# Editing a minibinder against a DUF4373 domain-containing protein

The target is a DUF4373 domain-containing protein from Alphaproteobacteria.

Target sequence: MLYSEIIIIYRKNYFGEMQITAEKITAFYDLPFGGKESGRFRLSMKLLRQLVGRKRLYPEDIQELSRALYERGFILIDMETFFVVLNTRSFASYRRLNDSSLNVSGEKPA

Starting binder sequence: NRIYEELKELFKLAYNIIKNIEDPEIRSRAKKLIEELESGLEKGNISKEEAIEKLEEFLEMMPEKLKKAAEAVVEAIINILQ

In silico complex, binder last:
Amino acid sequence: MLYSEIIIIYRKNYFGEMQITAEKITAFYDLPFGGKESGRFRLSMKLLRQLVGRKRLYPEDIQELSRALYERGFILIDMETFFVVLNTRSFASYRRLNDSSLNVSGEKPA
Amino acid sequence: NRIYEELKELFKLAYNIIKNIEDPEIRSRAKKLIEELESGLEKGNISKEEAIEKLEEFLEMMPEKLKKAAEAVVEAIINILQ
């Protein structure tokens, strides 16, 4: 049995399928591509199926993957034909609903 | 050919990973290896066993920081080939 086949089998036997997929997806977040050094990306439903290793993904599968990604600090946004992956830290600068400031400098640093 | 069409996006991911190999000699060899694999699958000139061997060679040459991304792509390709 080849090295890569052994690793694939071991990881599946030790971890849940969606935990493995979440690990795969997050590996790309720090990788430079698409003109950026790191950060958010999108992927098609087809590519997501390929990374999971399934021909079909049901809503329950997407929900489980979302939870696995959330545990790793990532949000999966389901846009039906593609998905967005982003770090939960990207929300820290979003304006708060209870912020009465009219300044156009974004989330207040102080 | 239908199998190759299914793999096209995965090959794009592989090339993106290869671009991040710092050692130019390893990067060049990895690129040639994946190009030969892609060409062989497109033309039907490579067996499943030969394709898997090339993918494992690709993994073995990956620097540690790229191993997880490379494993993801290789695992997906192997799964489709089987």

All structures and binding effects described here are computed predictions rather than measurements.

## N20T/A69P/V73T

The interface after N20T/A69P/V73T is predicted to be more stable. In binder helix 4, Ala69 meets only target Phe28, whereas the proline ring also reaches Ala27 and Leu31, plausibly covering more nonpolar surface. Binder Thr20 stays against target Pro32 but loses asparagine's backbone hydrogen bond there and its contact with Leu31. Position 73 only grazes target Phe28 either way. No edit can be credited alone, and all are carried forward.

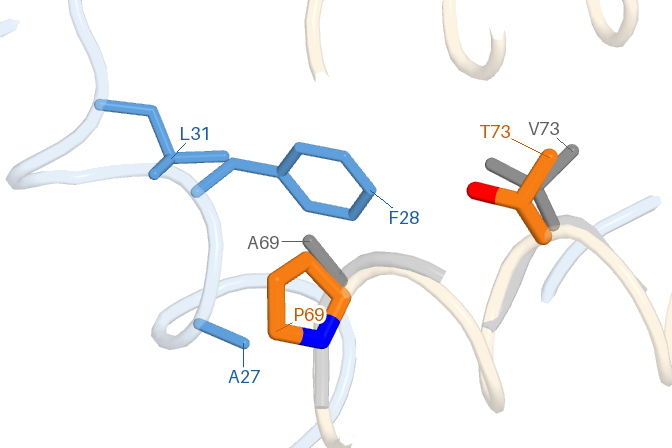
A69P and V73T beside target Ala27, Phe28 and Leu31, with old side chains gray, new ones orange and target residues blue. Throughout, dashed lines are the polar contacts of just the one model drawn; only those that persist from model to model count as bonds in the text.

## L10Y/N16V/A76Y/N79T

The mutant L10Y/N16V/A76Y/N79T is modelled as a far looser binder than the best design so far and is dropped. Beforehand, binder Leu10 rests on target Leu47 and Gln50, and binder Ala76 lies near Gln50 and Leu51. Tyrosines at both sites may crowd this target helix, although the mutant cannot be placed reliably.

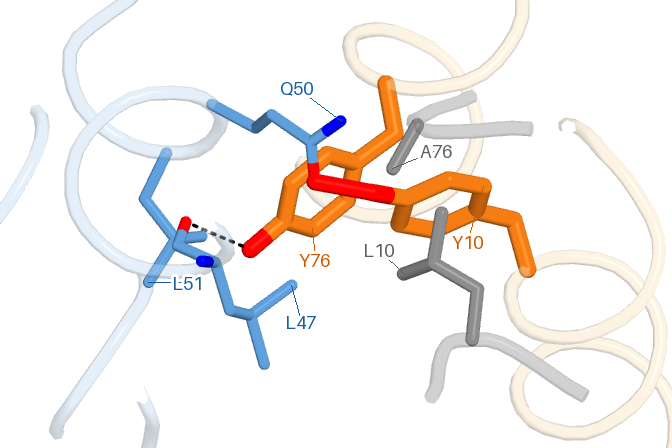
A76Y and L10Y near target Leu47, Gln50 and Leu51.

## E9R/A76I/I80V

For predicted binding, E9R/A76I/I80V is strongly detrimental, leaving no dependable bound structure. The edits reverse a charge near target Leu47, add branched bulk near Leu51 and shorten a side chain resting on Gln50. Any of these could be responsible, and none is kept.

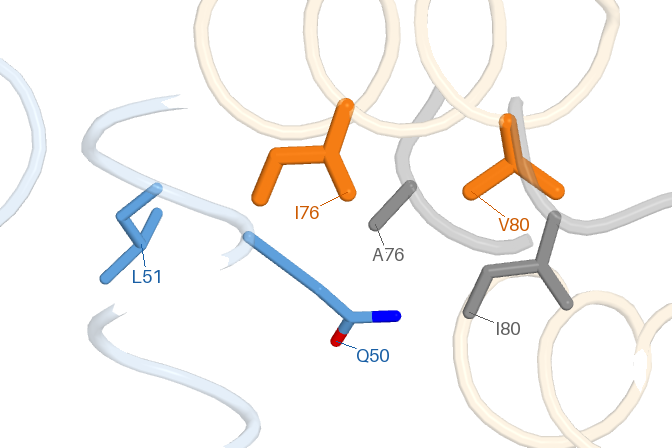
A76I and I80V beside target Gln50 and Leu51.

## A72R/E75R/A76I

According to the prediction, A72R/E75R/A76I makes the binder much worse at holding the target. Target Lys24 normally lies against binder Ala72 and forms a salt bridge with binder Glu75. The new geometry is uncertain, but the arginines would put positive charge beside that lysine and may repel it. The mutant is discarded.

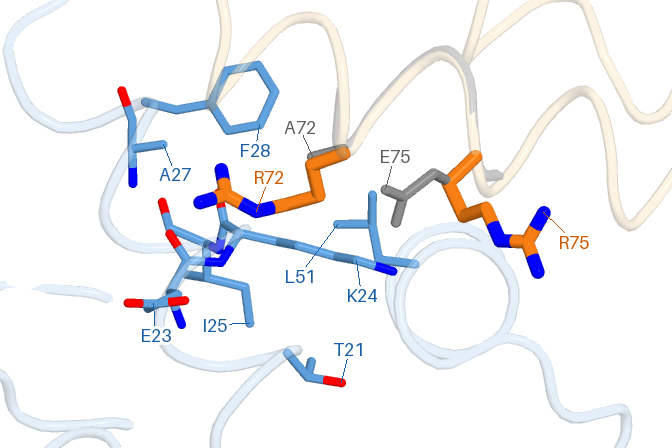
E75R and A72R, laid onto the earlier pose, near target Glu23, Lys24 and Phe28.

## L10S/P69L/E75Q

When L10S/P69L/E75Q goes into the binder, predicted affinity falls sharply, so the edits are set aside. Serine offers target Leu47 less nonpolar surface, leucine may fit poorly where proline meets target Phe28, and glutamine cannot form a salt bridge with target Lys24. Without a trustworthy complex, these remain possible causes only.

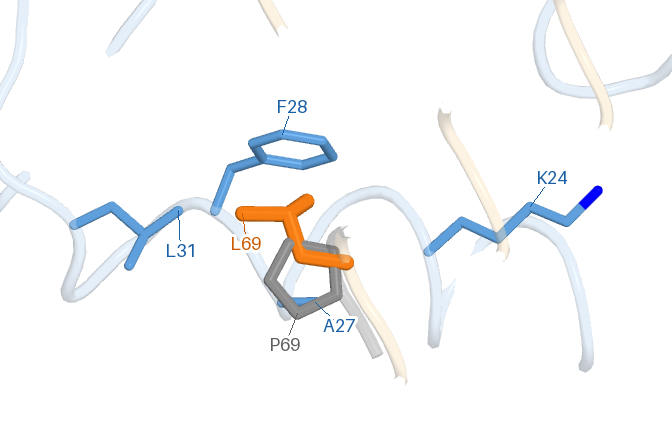
P69L, laid onto the earlier pose, near target Ala27, Phe28 and Leu31.

## L10P/K12Q/E75S

It seems from the model that L10P/K12Q/E75S is favorable to binding, and this mutant becomes the best design so far. Binder Pro10 keeps leucine's contacts with target Leu47 and Gln50, Ser75 replaces the salt bridge to target Lys24 with a hydrogen bond, and position 12 still makes no lasting contact.

The binder also shifts. Its Glu9 now hydrogen-bonds to target Ser44 and leans on Leu47, while its Ala76 settles against target Gln50. Proline usually strains a helix, but the more compact side chains may allow a better overall fit here.

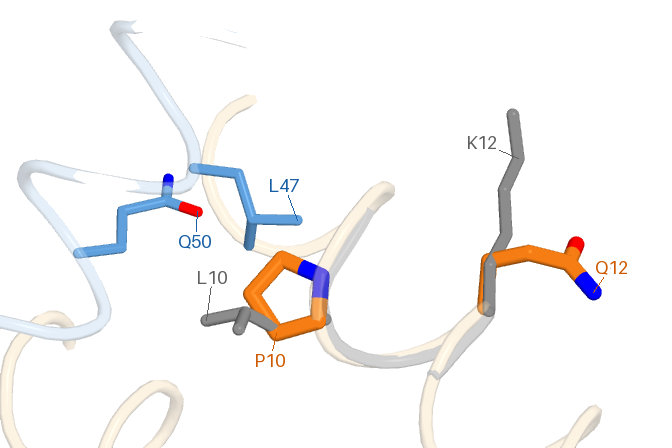
L10P and K12Q with target Leu47 and Gln50.

## E6A/E9Q/A72K

The interface after E6A/E9Q/A72K is expected to be far less stable, and the mutant is rejected with its placement unresolved. Binder Ala72 sits against target Lys24 and Phe28, where a long, positive lysine could crowd and repel. The other edits remove negative charge from binder residues that hydrogen-bond to target Gln50 and Ser44.

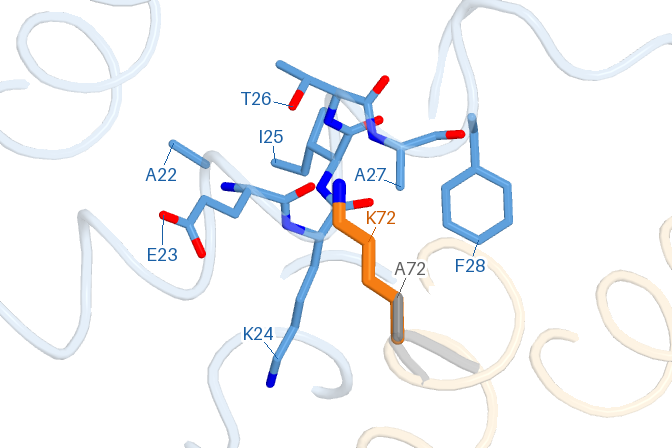
A72K, laid onto the earlier pose, near target Lys24, Ala27 and Phe28.

## E5L/P69I/A72G

The mutant E5L/P69I/A72G is computed to bind far more loosely than the best design so far and is not kept. Binder Glu5 only brushes target Lys46, but binder Pro69 and Ala72 both meet target Phe28. No reliable structure emerges; isoleucine may distort that fit, while glycine removes a contacting methyl group and tends to loosen helices.

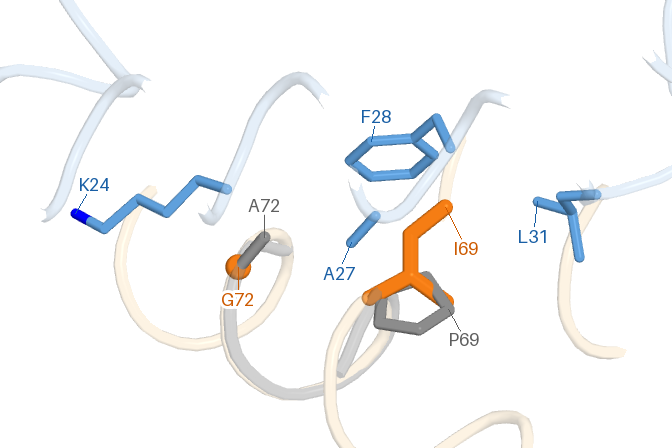
P69I and A72G, laid onto the earlier pose, near target Lys24, Ala27 and Phe28.

## E5Q/E9F/S75E

For modelled binding, E5Q/E9F/S75E is detrimental and is dropped. Binder Phe9 lies against target Lys46 and Leu47 but loses the hydrogen bond to Ser44, while binder Gln5 stays peripheral. Binder Glu75 forms salt bridges with target Arg11 and Lys24, and binder Ile17 reaches target Phe28. However, binder Pro10 leaves target Leu47, and binder Ala76 leaves target Gln50 and Leu51. The new contacts apparently do not repay these losses.

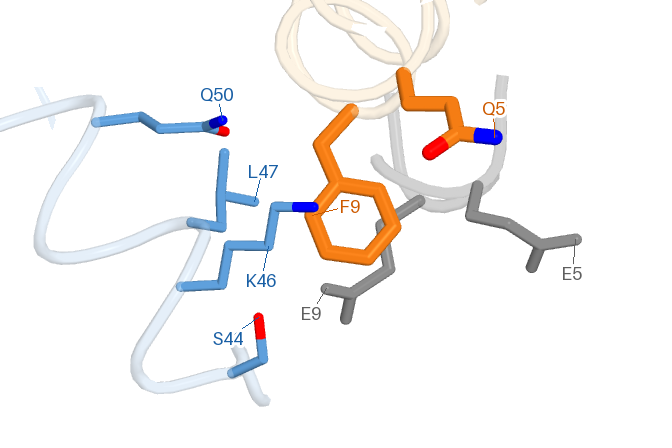
E9F and E5Q near target Ser44, Lys46 and Leu47.

## P10Q/K68I/N79Q

According to the prediction, P10Q/K68I/N79Q greatly weakens the binder's hold, and it is discarded without a credible bound arrangement. Binder Asn79 hydrogen-bonds to the backbone of target Gln50 and rests on Gly53, so a longer amide may overshoot. Binder Gln10 would also bring a polar group toward target Leu47, whereas binder Lys68 has little contact to lose.

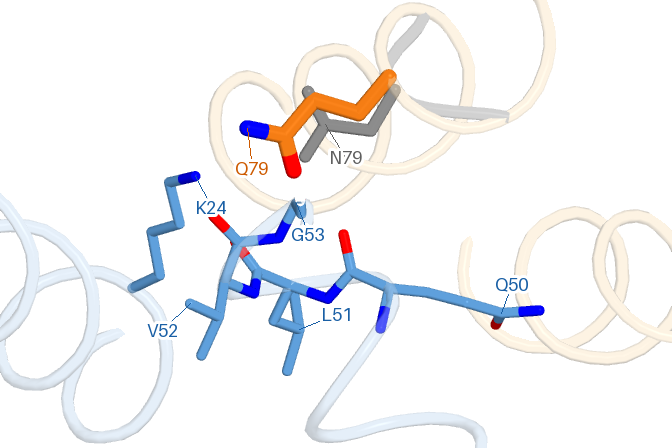
N79Q, laid onto the earlier pose, near target Gln50 and Gly53.

## N16S/T20F/S75Y

With N16S/T20F/S75Y in the binder, expected affinity falls steeply, and the mutant is set aside. Binder Asn16 and Thr20 line the target loop from Leu31 to Phe33, while binder Ser75 bonds to target Lys24. The new contacts are unknown, but serine may fall short of target Phe33, and the aromatic rings may be hard to accommodate.

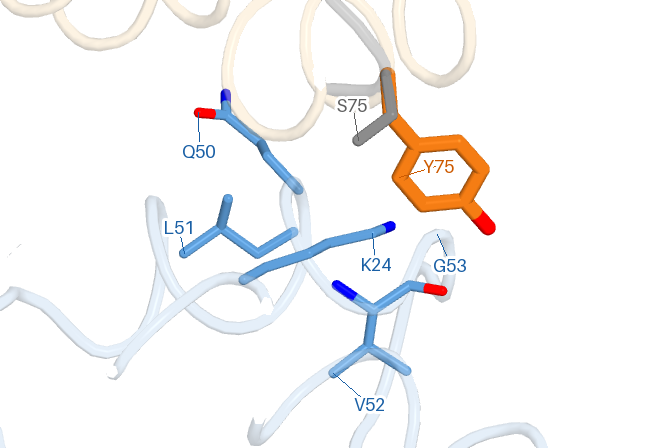
S75Y, laid onto the earlier pose, near target Lys24 and Leu51.

## T20H/E38D/L55A/K68A

In the model, T20H/E38D/L55A/K68A appears highly unfavorable to binding and is not adopted. Binder His20 keeps threonine's loop contacts and adds a hydrogen bond to the backbone of target Pro32, while binder Glu6 gains one to target Gln50. Yet binder Pro10 loses target Leu47, and binder Ala76 loses target Leu51. The other edited sites have little or no target contact, so the size of the decline is unexplained.

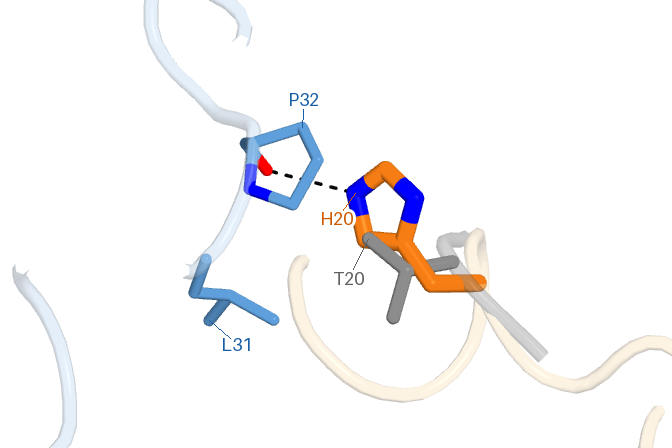
T20H beside target Leu31 and Pro32.

## P69M/A72D/S75W/A76N

The interface after P69M/A72D/S75W/A76N is predicted to be much less stable, and the mutant is rejected. Each edit enlarges a compact residue on binder helix 4, facing target Lys24, Phe28 or Leu51. Crowding and burial of polar groups are plausible causes, though the binder's position is uncertain.

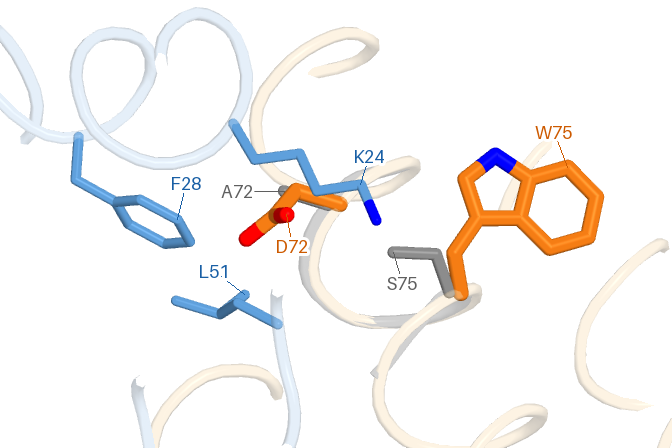
S75W and A72D, laid onto the earlier pose, near target Lys24, Phe28 and Leu51.

## E9I/A76L/N79S

The mutant E9I/A76L/N79S is modelled as a much looser binder than the best design so far and is dropped. Binder Ile9 still meets target Leu47 but cannot bond to Ser44, and the shorter binder Ser79 loses the bond to the target Gln50 backbone. Binder Leu76 retains alanine's partners, yet the binder shifts and its Glu6 and Pro10 lose their contacts. Extra bulk and lost polar anchors may together displace it.

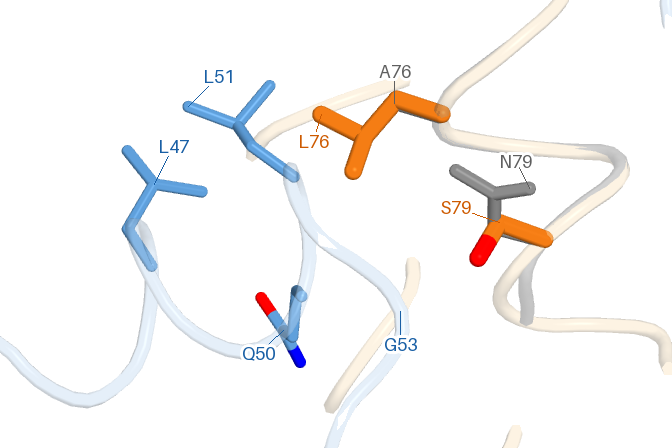
N79S and A76L near target Gln50, Leu51 and Gly53, with the old binder laid onto the new pose.

## T20H/E53K/I77M

For computed binding, T20H/E53K/I77M is detrimental and is not kept. Binder His20 again adds a bond to the backbone of target Pro32, and binder Glu6 one to target Gln50, but binder Asn16 loses target Phe33. Binder positions 53 and 77 make no lasting contact. Added hydrogen bonds evidently do not guarantee a better prediction.

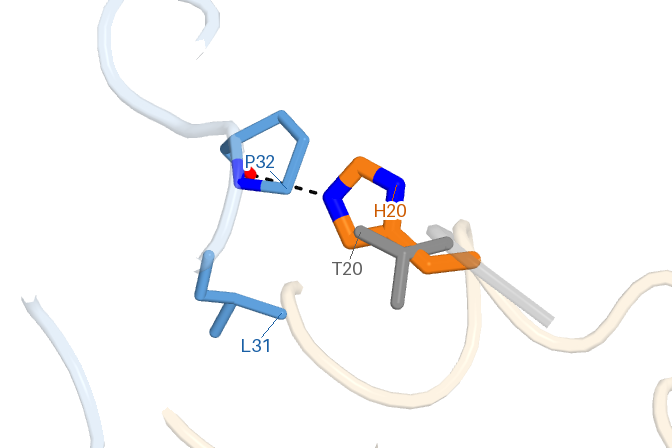
T20H with target Leu31 and Pro32.

## E5D/L13N/L66M/N79I

According to the prediction, E5D/L13N/L66M/N79I makes the binder far worse at holding the target, and it is discarded with no reliable complex. Binder Leu13 spans target Phe28 and Leu47, a nonpolar patch that probably suits asparagine poorly. Binder Ile79 lacks the amide that bonds to target Gln50, while the other edits are peripheral.

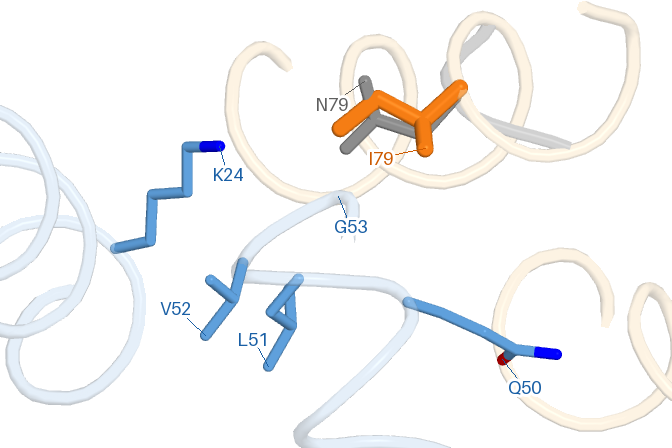
N79I, laid onto the earlier pose, near target Gln50 and Gly53.

## E5N/E6K/N16R/L66F

When E5N/E6K/N16R/L66F enters the binder, predicted affinity drops sharply, so the edits are left behind. Binder helix 1 becomes more positive near target Lys46, and larger side chains arrive near target Leu31 and Phe33. Repulsion or crowding could follow, but no dependable structure distinguishes them.

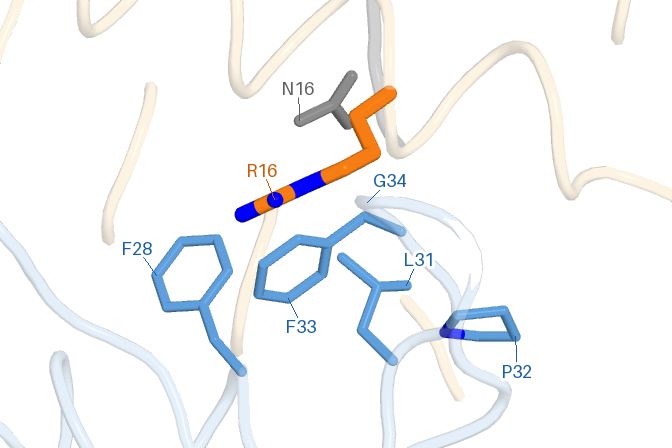
N16R, laid onto the earlier pose, near target Leu31, Pro32 and Phe33.

## L13F/N79L/I80N

It seems from the model that L13F/N79L/I80N is very unfavorable to binding, and it is rejected with its geometry unsettled. Phenylalanine may be too large for leucine's place against target Phe28 and Leu47. Near target Gln50, the binder also gives up the amide of its Asn79 and the nonpolar surface of its Ile80.

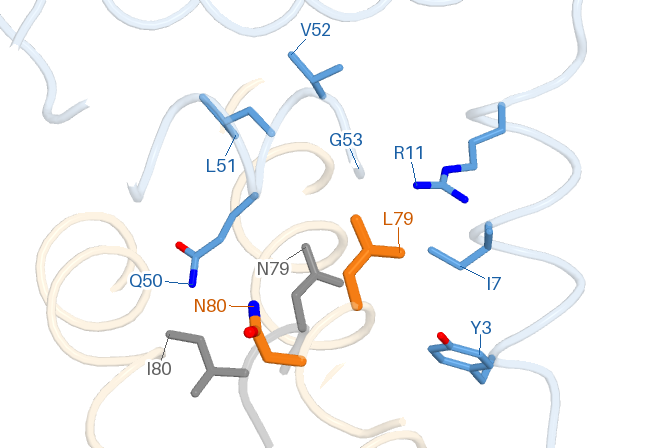
N79L and I80N near target Gln50, Leu51 and Gly53.

## R29K/E53K/L55A/I80T

The interface after R29K/E53K/L55A/I80T is predicted to be more stable, and these edits are kept. Where binder Ile80 simply rests on target Gln50, threonine forms a hydrogen bond, its hydroxyl plausibly suiting this polar partner. Binder Glu6 gains a salt bridge with target Lys46, although binder Ala76 loses target Leu51. The other edited residues make no lasting target contact but may contribute indirectly.

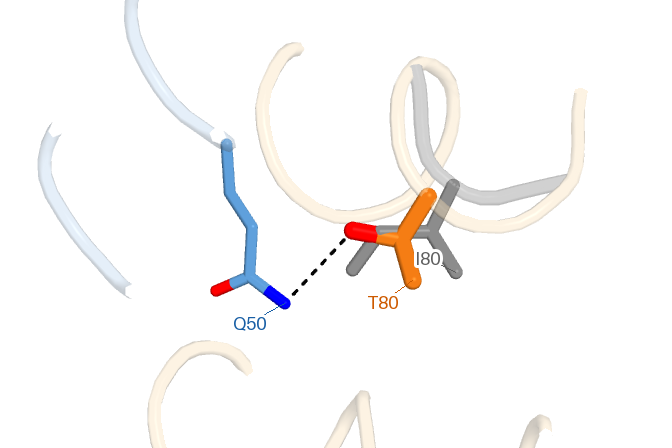
I80T beside target Gln50.

## The final design

The best design overall carries L10P/K12Q/N20T/R29K/E53K/L55A/A69P/V73T/E75S/I80T. It is predicted to bind far better than the start, with a confidently modelled interface.

Final sequence: NRIYEELKEPFQLAYNIIKTIEDPEIRSKAKKLIEELESGLEKGNISKEEAIKKAEEFLEMMPEKLKKPAEATVSAIINTLQ

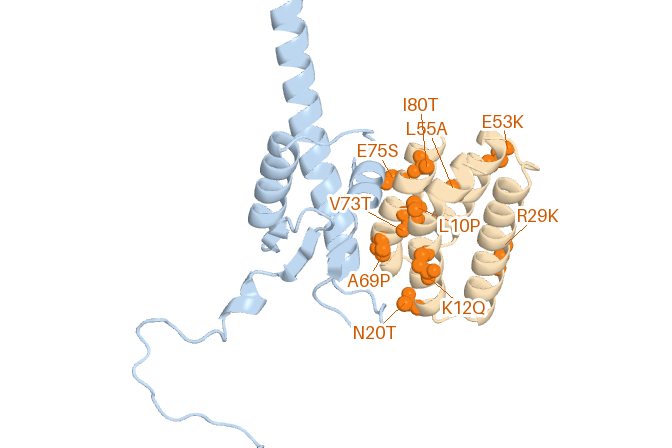
The final complex, with the target pale blue, the binder pale orange and side chains that differ from the start as orange spheres.

## What this target wants from a binder

Because every mutant combines edits, preferences at single positions are inferences. The predictions favor a compact nonpolar center, with binder Leu13 spanning target Phe28 and Leu47. Binder Pro69 and Ala72 also lie against target Phe28, and binder Pro10 and Ala76 against target Gln50.

Around this center, they favor acidic side chains on binder helix 1: Glu6 for target Lys46 and Glu9 for target Ser44. On binder helix 4 they favor short, neutral hydrogen-bonding groups: Ser75 for target Lys24, and Asn79 and Thr80 for target Gln50. The modestly sized binder Asn16 and Thr20 cover the target loop from Leu31 to Phe33.

The predictions disfavor mutants that enlarge binder Pro69, Ala72 or Ala76, reduce Ala72 to glycine, replace Glu9, Leu13 or Asn79, or put aromatic rings at positions 20 or 75. They also argue against positive charge beside target Lys24 or Lys46, and against gaining a polar contact at the cost of packing on target Leu47.